Substitutions in a nanobody against a putative zinc protease

The target was a putative ATP-dependent zinc protease domain-containing protein from unclassified Candidatus Tectomicrobia.

Target sequence: MKGSLLAASLAALLHLAAAAAEKRVIGGVEEVILLPWGVRLPARIDTGAAGSSLDAREVRVAGKEVELRLAPEFGGRTMRLPILRWRTIKTPEGKGRRPVVRLEVCLGPERIVTEVNINDRSDLEHPFLAGRNLLAGRFVVDAERRQILPPQCPLGPRPR

Starting nanobody, numbered sequentially along the chain: QVQLQESGGGLVQAGGSLRLSCAASGNVFSIIFMGWYRQAPGKERELVAGIWIDGGPDYADSVKGRFTISRDNAKNTVYLQMNSLKPEDTAVYYCAVSTSFHATGVSSAQYWGQGTQVTVSS

Every structure and effect reported here was predicted by a model rather than measured.

The first mutant carried G56N in CDR2, and it ranked better than the starting design. The nanobody's Gly56 had only grazed target Arg97, whereas the asparagine rested against it, so the added side chain probably filled unused space beside the arginine. This mutant became the parent.

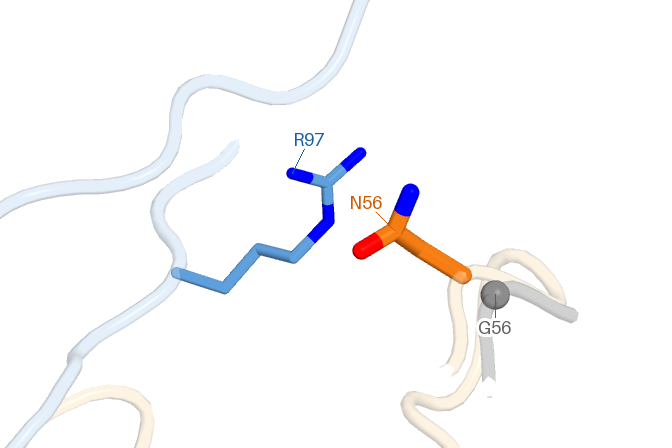
G56N beside target Arg97, with the old residue in gray, the new side chain in orange and the target in blue. Only one of the repeated predictions is pictured each time, with dashes for its possible hydrogen bonds; the text counts only contacts that most of the models share.

With D58V, S100V and T104V together, predicted binding was far weaker, and the parent was retained. In the parent, Asp58 formed a salt bridge with target Lys95, Thr104 hydrogen-bonded to that lysine's backbone, and Ser100 hydrogen-bonded to target Asp120. A valine side chain offers neither charge nor hydrogen bonds, which may explain the loss, but the model could not place the mutant reliably.

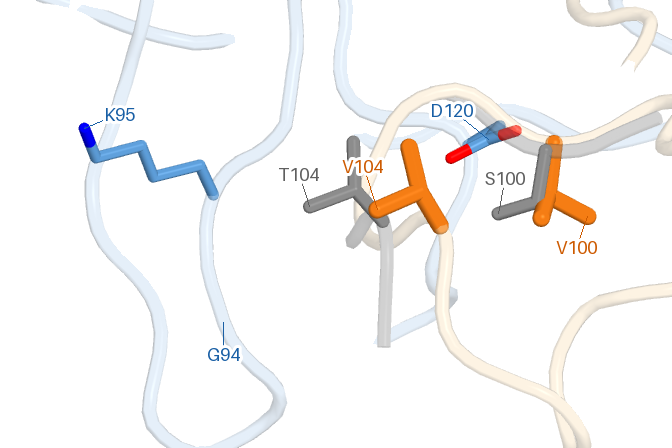
T104V and S100V with target Gly94, Lys95 and Asp120.

The combination of F29W, I53K and A103T was expected to hurt and was dropped. Trp29 gained packing against target Arg60, and Thr103 made only glancing contacts. Lys53 kept the isoleucine's contact with target Val61 and added a hydrogen bond to its backbone, but lost target Trp86. Giving up that hydrophobic contact may have outweighed the gains, although I53K was not tested alone.

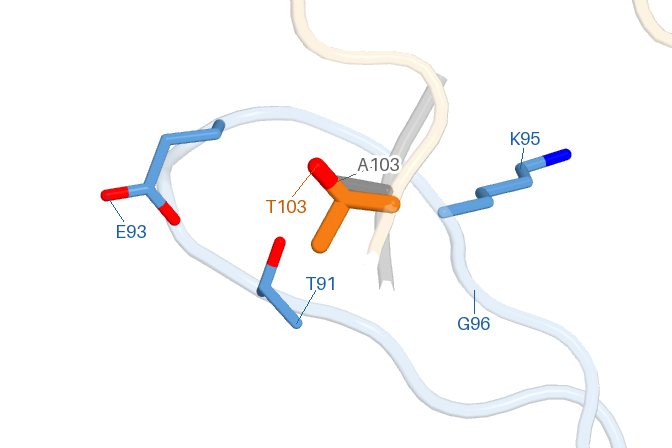
A103T among target Thr91, Glu93, Lys95 and Gly96.

A mutant bearing I32M, D54Y and T99K ranked far worse than the parent. The nanobody's Ile32 had leaned on target Val61, Thr99 had skimmed target Asp120, and Asp54 had lain against target Trp86 while pairing with Arg97. No dependable complex emerged. The salt bridge, which tyrosine cannot make, was a natural suspect, but the other substitutions could have contributed.

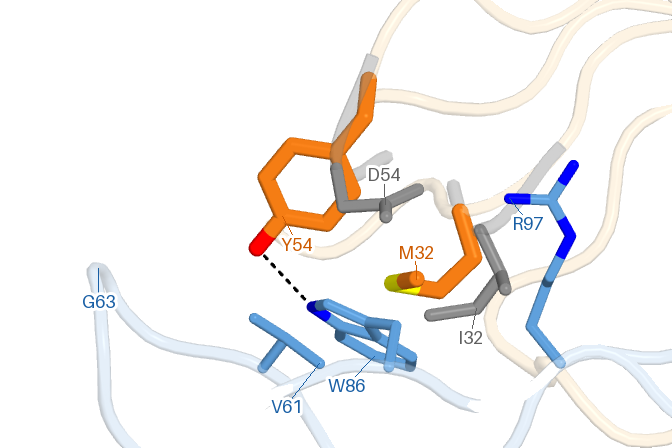
D54Y and I32M with target Val61, Gly63, Trp86 and Arg97.

On its own, T99S in CDR3 left predicted binding about the same and was not kept. Serine brushed target Asp120 just as threonine had, suggesting that the methyl group did little. Elsewhere, the nanobody's Trp52 lost its packing against target Lys95 at no evident cost.

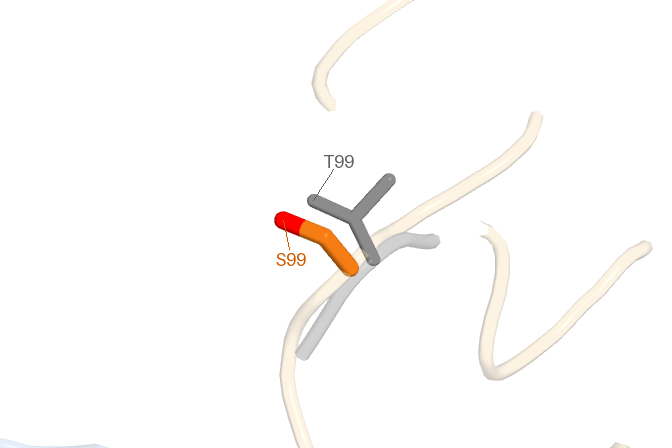
T99S, with no target residue near enough to be drawn.

Pairing I32E in CDR1 with G105T in CDR3 made the nanobody far less likely to bind, by the model. Its position on the target became uncertain, leaving only the parent's contacts as a guide. Glutamate put a charge where Ile32 had met the hydrophobic target Val61, and threonine may have strained the loop where Gly105 made a main-chain hydrogen bond with target Glu93. Neither was carried forward.

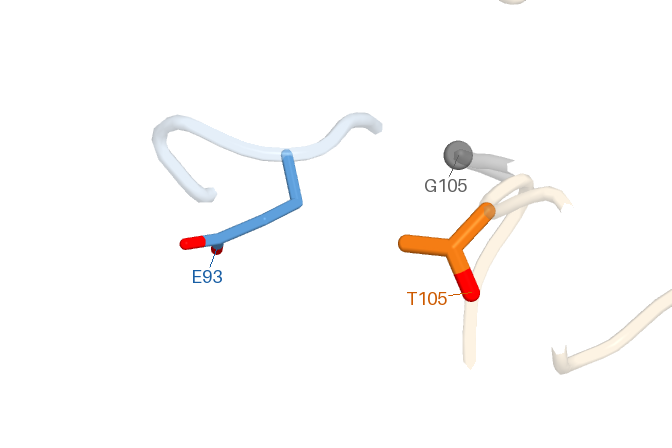
G105T next to target Glu93.

The single substitution F101I in CDR3 was predicted to impair binding. The parent's Phe101 spread across target Val59, Val61, Trp86, Arg97, Pro99, Ile118 and Asp120. Isoleucine kept the main-chain hydrogen bond with Arg97 and reached target Asn119, but lost the packing against Val61, Arg97 and Ile118 and a backbone hydrogen bond to Asp120. The nanobody's Thr104 also lost a hydrogen bond to target Lys95. A side chain branched so close to the backbone may have fitted this site poorly.

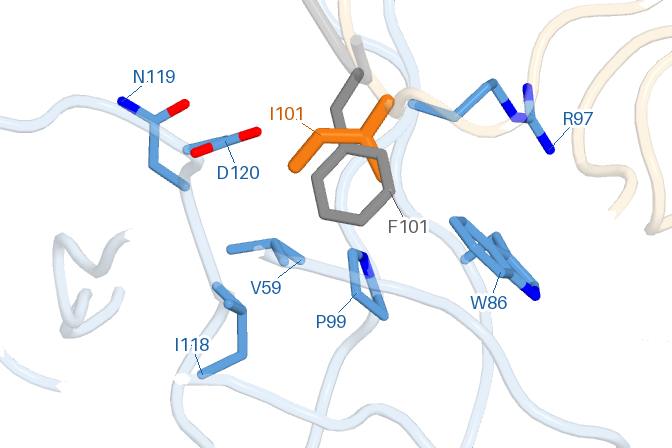
F101I with target Val59, Trp86, Arg97, Pro99, Ile118 and Asp120.

At the same position, F101Y ranked far worse, so phenylalanine stayed. The model found no convincing placement for this mutant. Tyrosine adds only a hydroxyl, so I inferred that the largely hydrophobic surroundings of the ring offered that group either no room or no hydrogen-bonding partner.

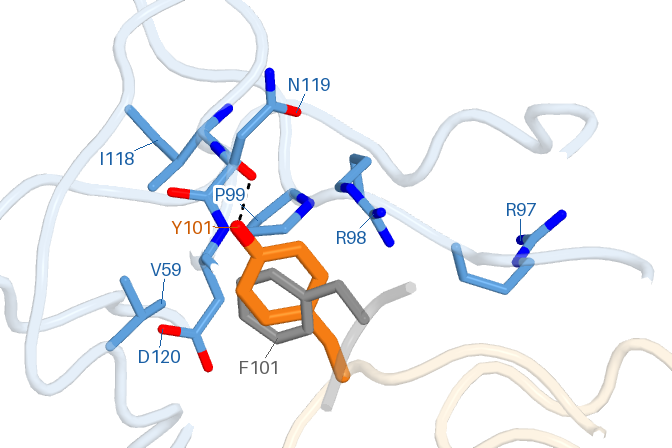
F101Y with target Val59, Arg97, Pro99, Ile118 and Asp120.

H102N with T104S made little difference to the ranking, and the parent stood. His102 had stacked against target Arg121 and hydrogen-bonded to it, while Asn102 bonded to target Arg98 and Asn119 instead, apparently an even trade. The nanobody's Phe101 also picked up contact with Arg98. Ser104 preserved threonine's hydrogen bonds to the backbone of target Lys95, consistent with the hydroxyl mattering more than the methyl.

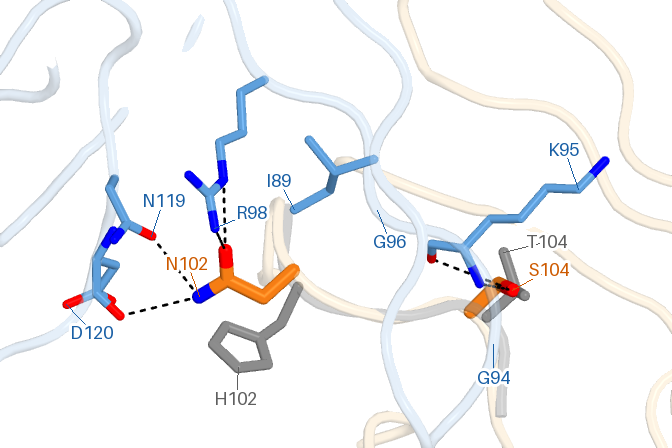
H102N and T104S with target Lys95, Arg98, Asn119 and their neighbors.

When F101L was combined with A103G, predicted binding was stronger, and both passed into the new parent. Leu101 covered less of the target than phenylalanine had, lying against Pro99, Asn119 and Asp120, but its backbone kept the hydrogen bonds to Arg97 and Asp120. Gly103 formed a main-chain hydrogen bond with target Lys95, which alanine had scarcely reached, and the nanobody's His102 gained a hydrogen bond to Asp120. Glycine's flexibility may have let the loop settle along the target strand, though the two substitutions could not be credited separately.

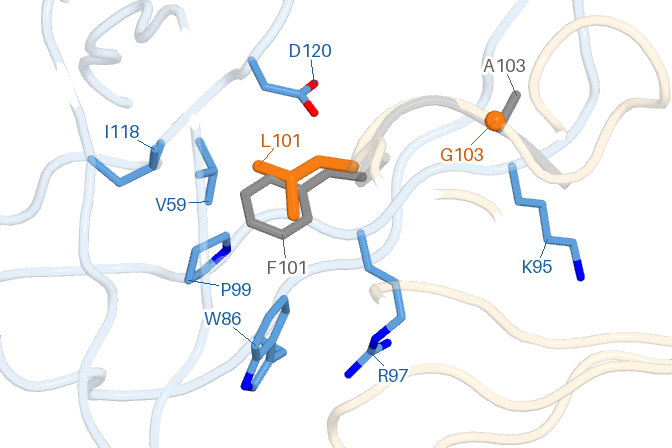
F101L and A103G with target Val59, Trp86, Lys95, Arg97, Pro99 and Asp120.

Next came I53L, T104S and S108T, which ranked worse than this parent. Ser104 again preserved the contacts with target Lys95, while Thr108 newly met target Glu93 and His102 met target Thr91. Leu53, however, held target Val61 and let go of Trp86, just as Lys53 had. The repetition suggested that isoleucine's shape suited the span between those two residues, although both mutants carried other changes.

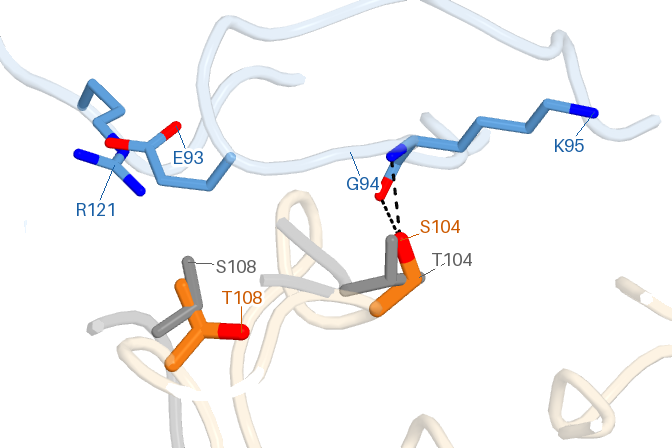
T104S and S108T with target Glu93, Gly94, Lys95 and Arg121.

Together, D58I, S100M and L101I were predicted to impair binding severely and were discarded. Ile58 still lay against target Lys95 but could not pair with its charge, and the nanobody's Thr104 lost a hydrogen bond to the same residue. Ile101 gained packing against target Val59 and Arg98 but gave up the main-chain bond with Arg97. Met100, like the serine, hardly engaged target Asp120. The extra hydrophobic contact apparently could not replace the polar links to this strand.

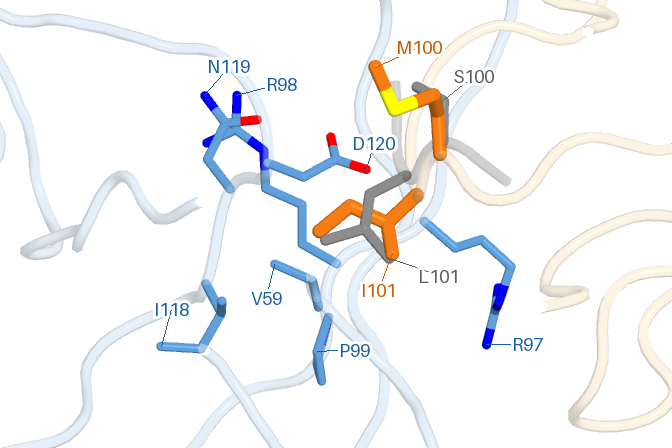
L101I and S100M with target Val59, Arg97, Arg98, Pro99 and Asp120.

The mutant with G105R and S107G was about as likely to bind as the parent, by the model, and was not adopted. Both original residues had lightly touched target Glu93. Arg105 now pressed against it without forming a salt bridge, while Gly107 made no lasting contact. Position 105 could evidently accept a large side chain, at least in this setting.

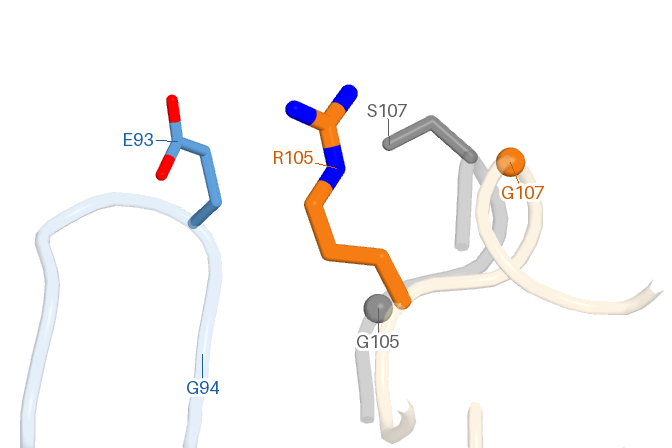
G105R and S107G near target Glu93 and Gly94.

Introducing T99H, S100N and A109L into CDR3 was expected to help greatly, and this mutant became the parent. The local contacts did not explain the gain: His99 just reached target Val59 instead of Asp120, Asn100 remained at the fringe of Asp120, and Leu109, like the alanine, had no stable target partner. The new contacts were in CDR1, where Phe29 met target Ala62, and Ser30 lay against target Arg60 and hydrogen-bonded to the backbone of Val61. Meanwhile, Leu101 lost its main-chain bond with target Arg97. The substitutions may have acted indirectly by shifting how the loops sat.

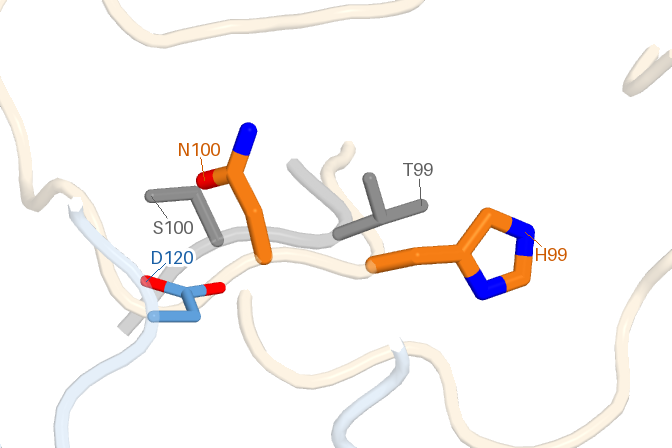
T99H and S100N near target Asp120.

For F29M, S30L and W52Y, predicted binding was far weaker than the parent's. These substitutions replaced the CDR1 residues lying along target Arg60, Val61 and Ala62, as well as the broad CDR2 indole covering target Lys95, Gly96 and Arg97. Disturbing both patches was probably too much, but without a trustworthy model of the complex I could not apportion the loss.

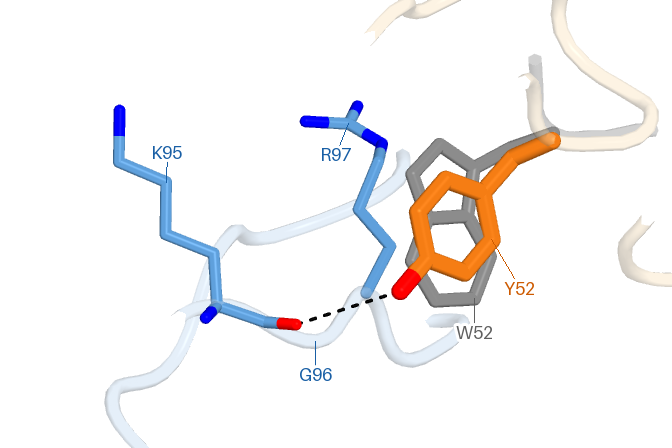
W52Y with target Lys95, Gly96 and Arg97.

The best design overall carried G56N, T99H, S100N, F101L, A103G and A109L. It ranked far better than the start, and its interface was predicted with confidence.

Final sequence: QVQLQESGGGLVQAGGSLRLSCAASGNVFSIIFMGWYRQAPGKERELVAGIWIDGNPDYADSVKGRFTISRDNAKNTVYLQMNSLKPEDTAVYYCAVSHNLHGTGVSSLQYWGQGTQVTVSS

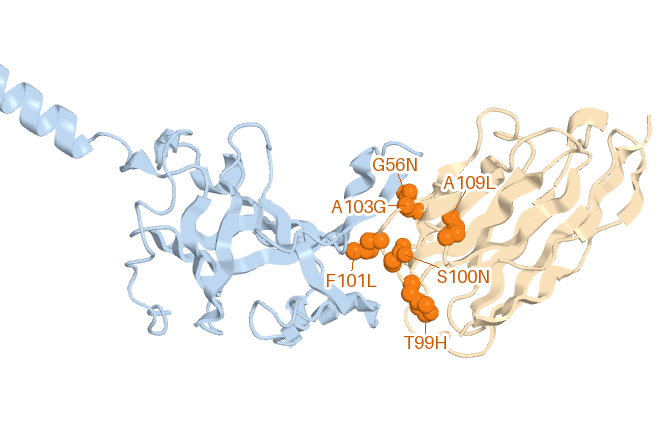
The final complex, with the target in pale blue, the nanobody in pale orange and the side chains that differ from the start as orange spheres.

The predictions favored a binder that matched the target strand from Lys95 to Arg97 in both charge and hydrogen bonding. That meant acidic side chains at nanobody positions 54 and 58, tryptophan at 52, a small hydroxyl-bearing residue at 104, and asparagine at 56, the only gain traced to a single substitution. Around target Val61 and Trp86, they favored keeping the nanobody's hydrophobic Ile32 and Ile53, with Phe29 and Ser30 alongside. In CDR3, they preferred leucine at 101 paired with glycine at 103, accepted histidine or asparagine at 102, and rewarded His99, Asn100 and Leu109 as a set.

They argued most directly against tyrosine or isoleucine at 101. With less certainty, because the changes came in combinations, they also argued against removing either CDR2 salt bridge, placing a charge at 32, losing the contact between position 53 and target Trp86, or replacing Phe29, Ser30 and Trp52 together.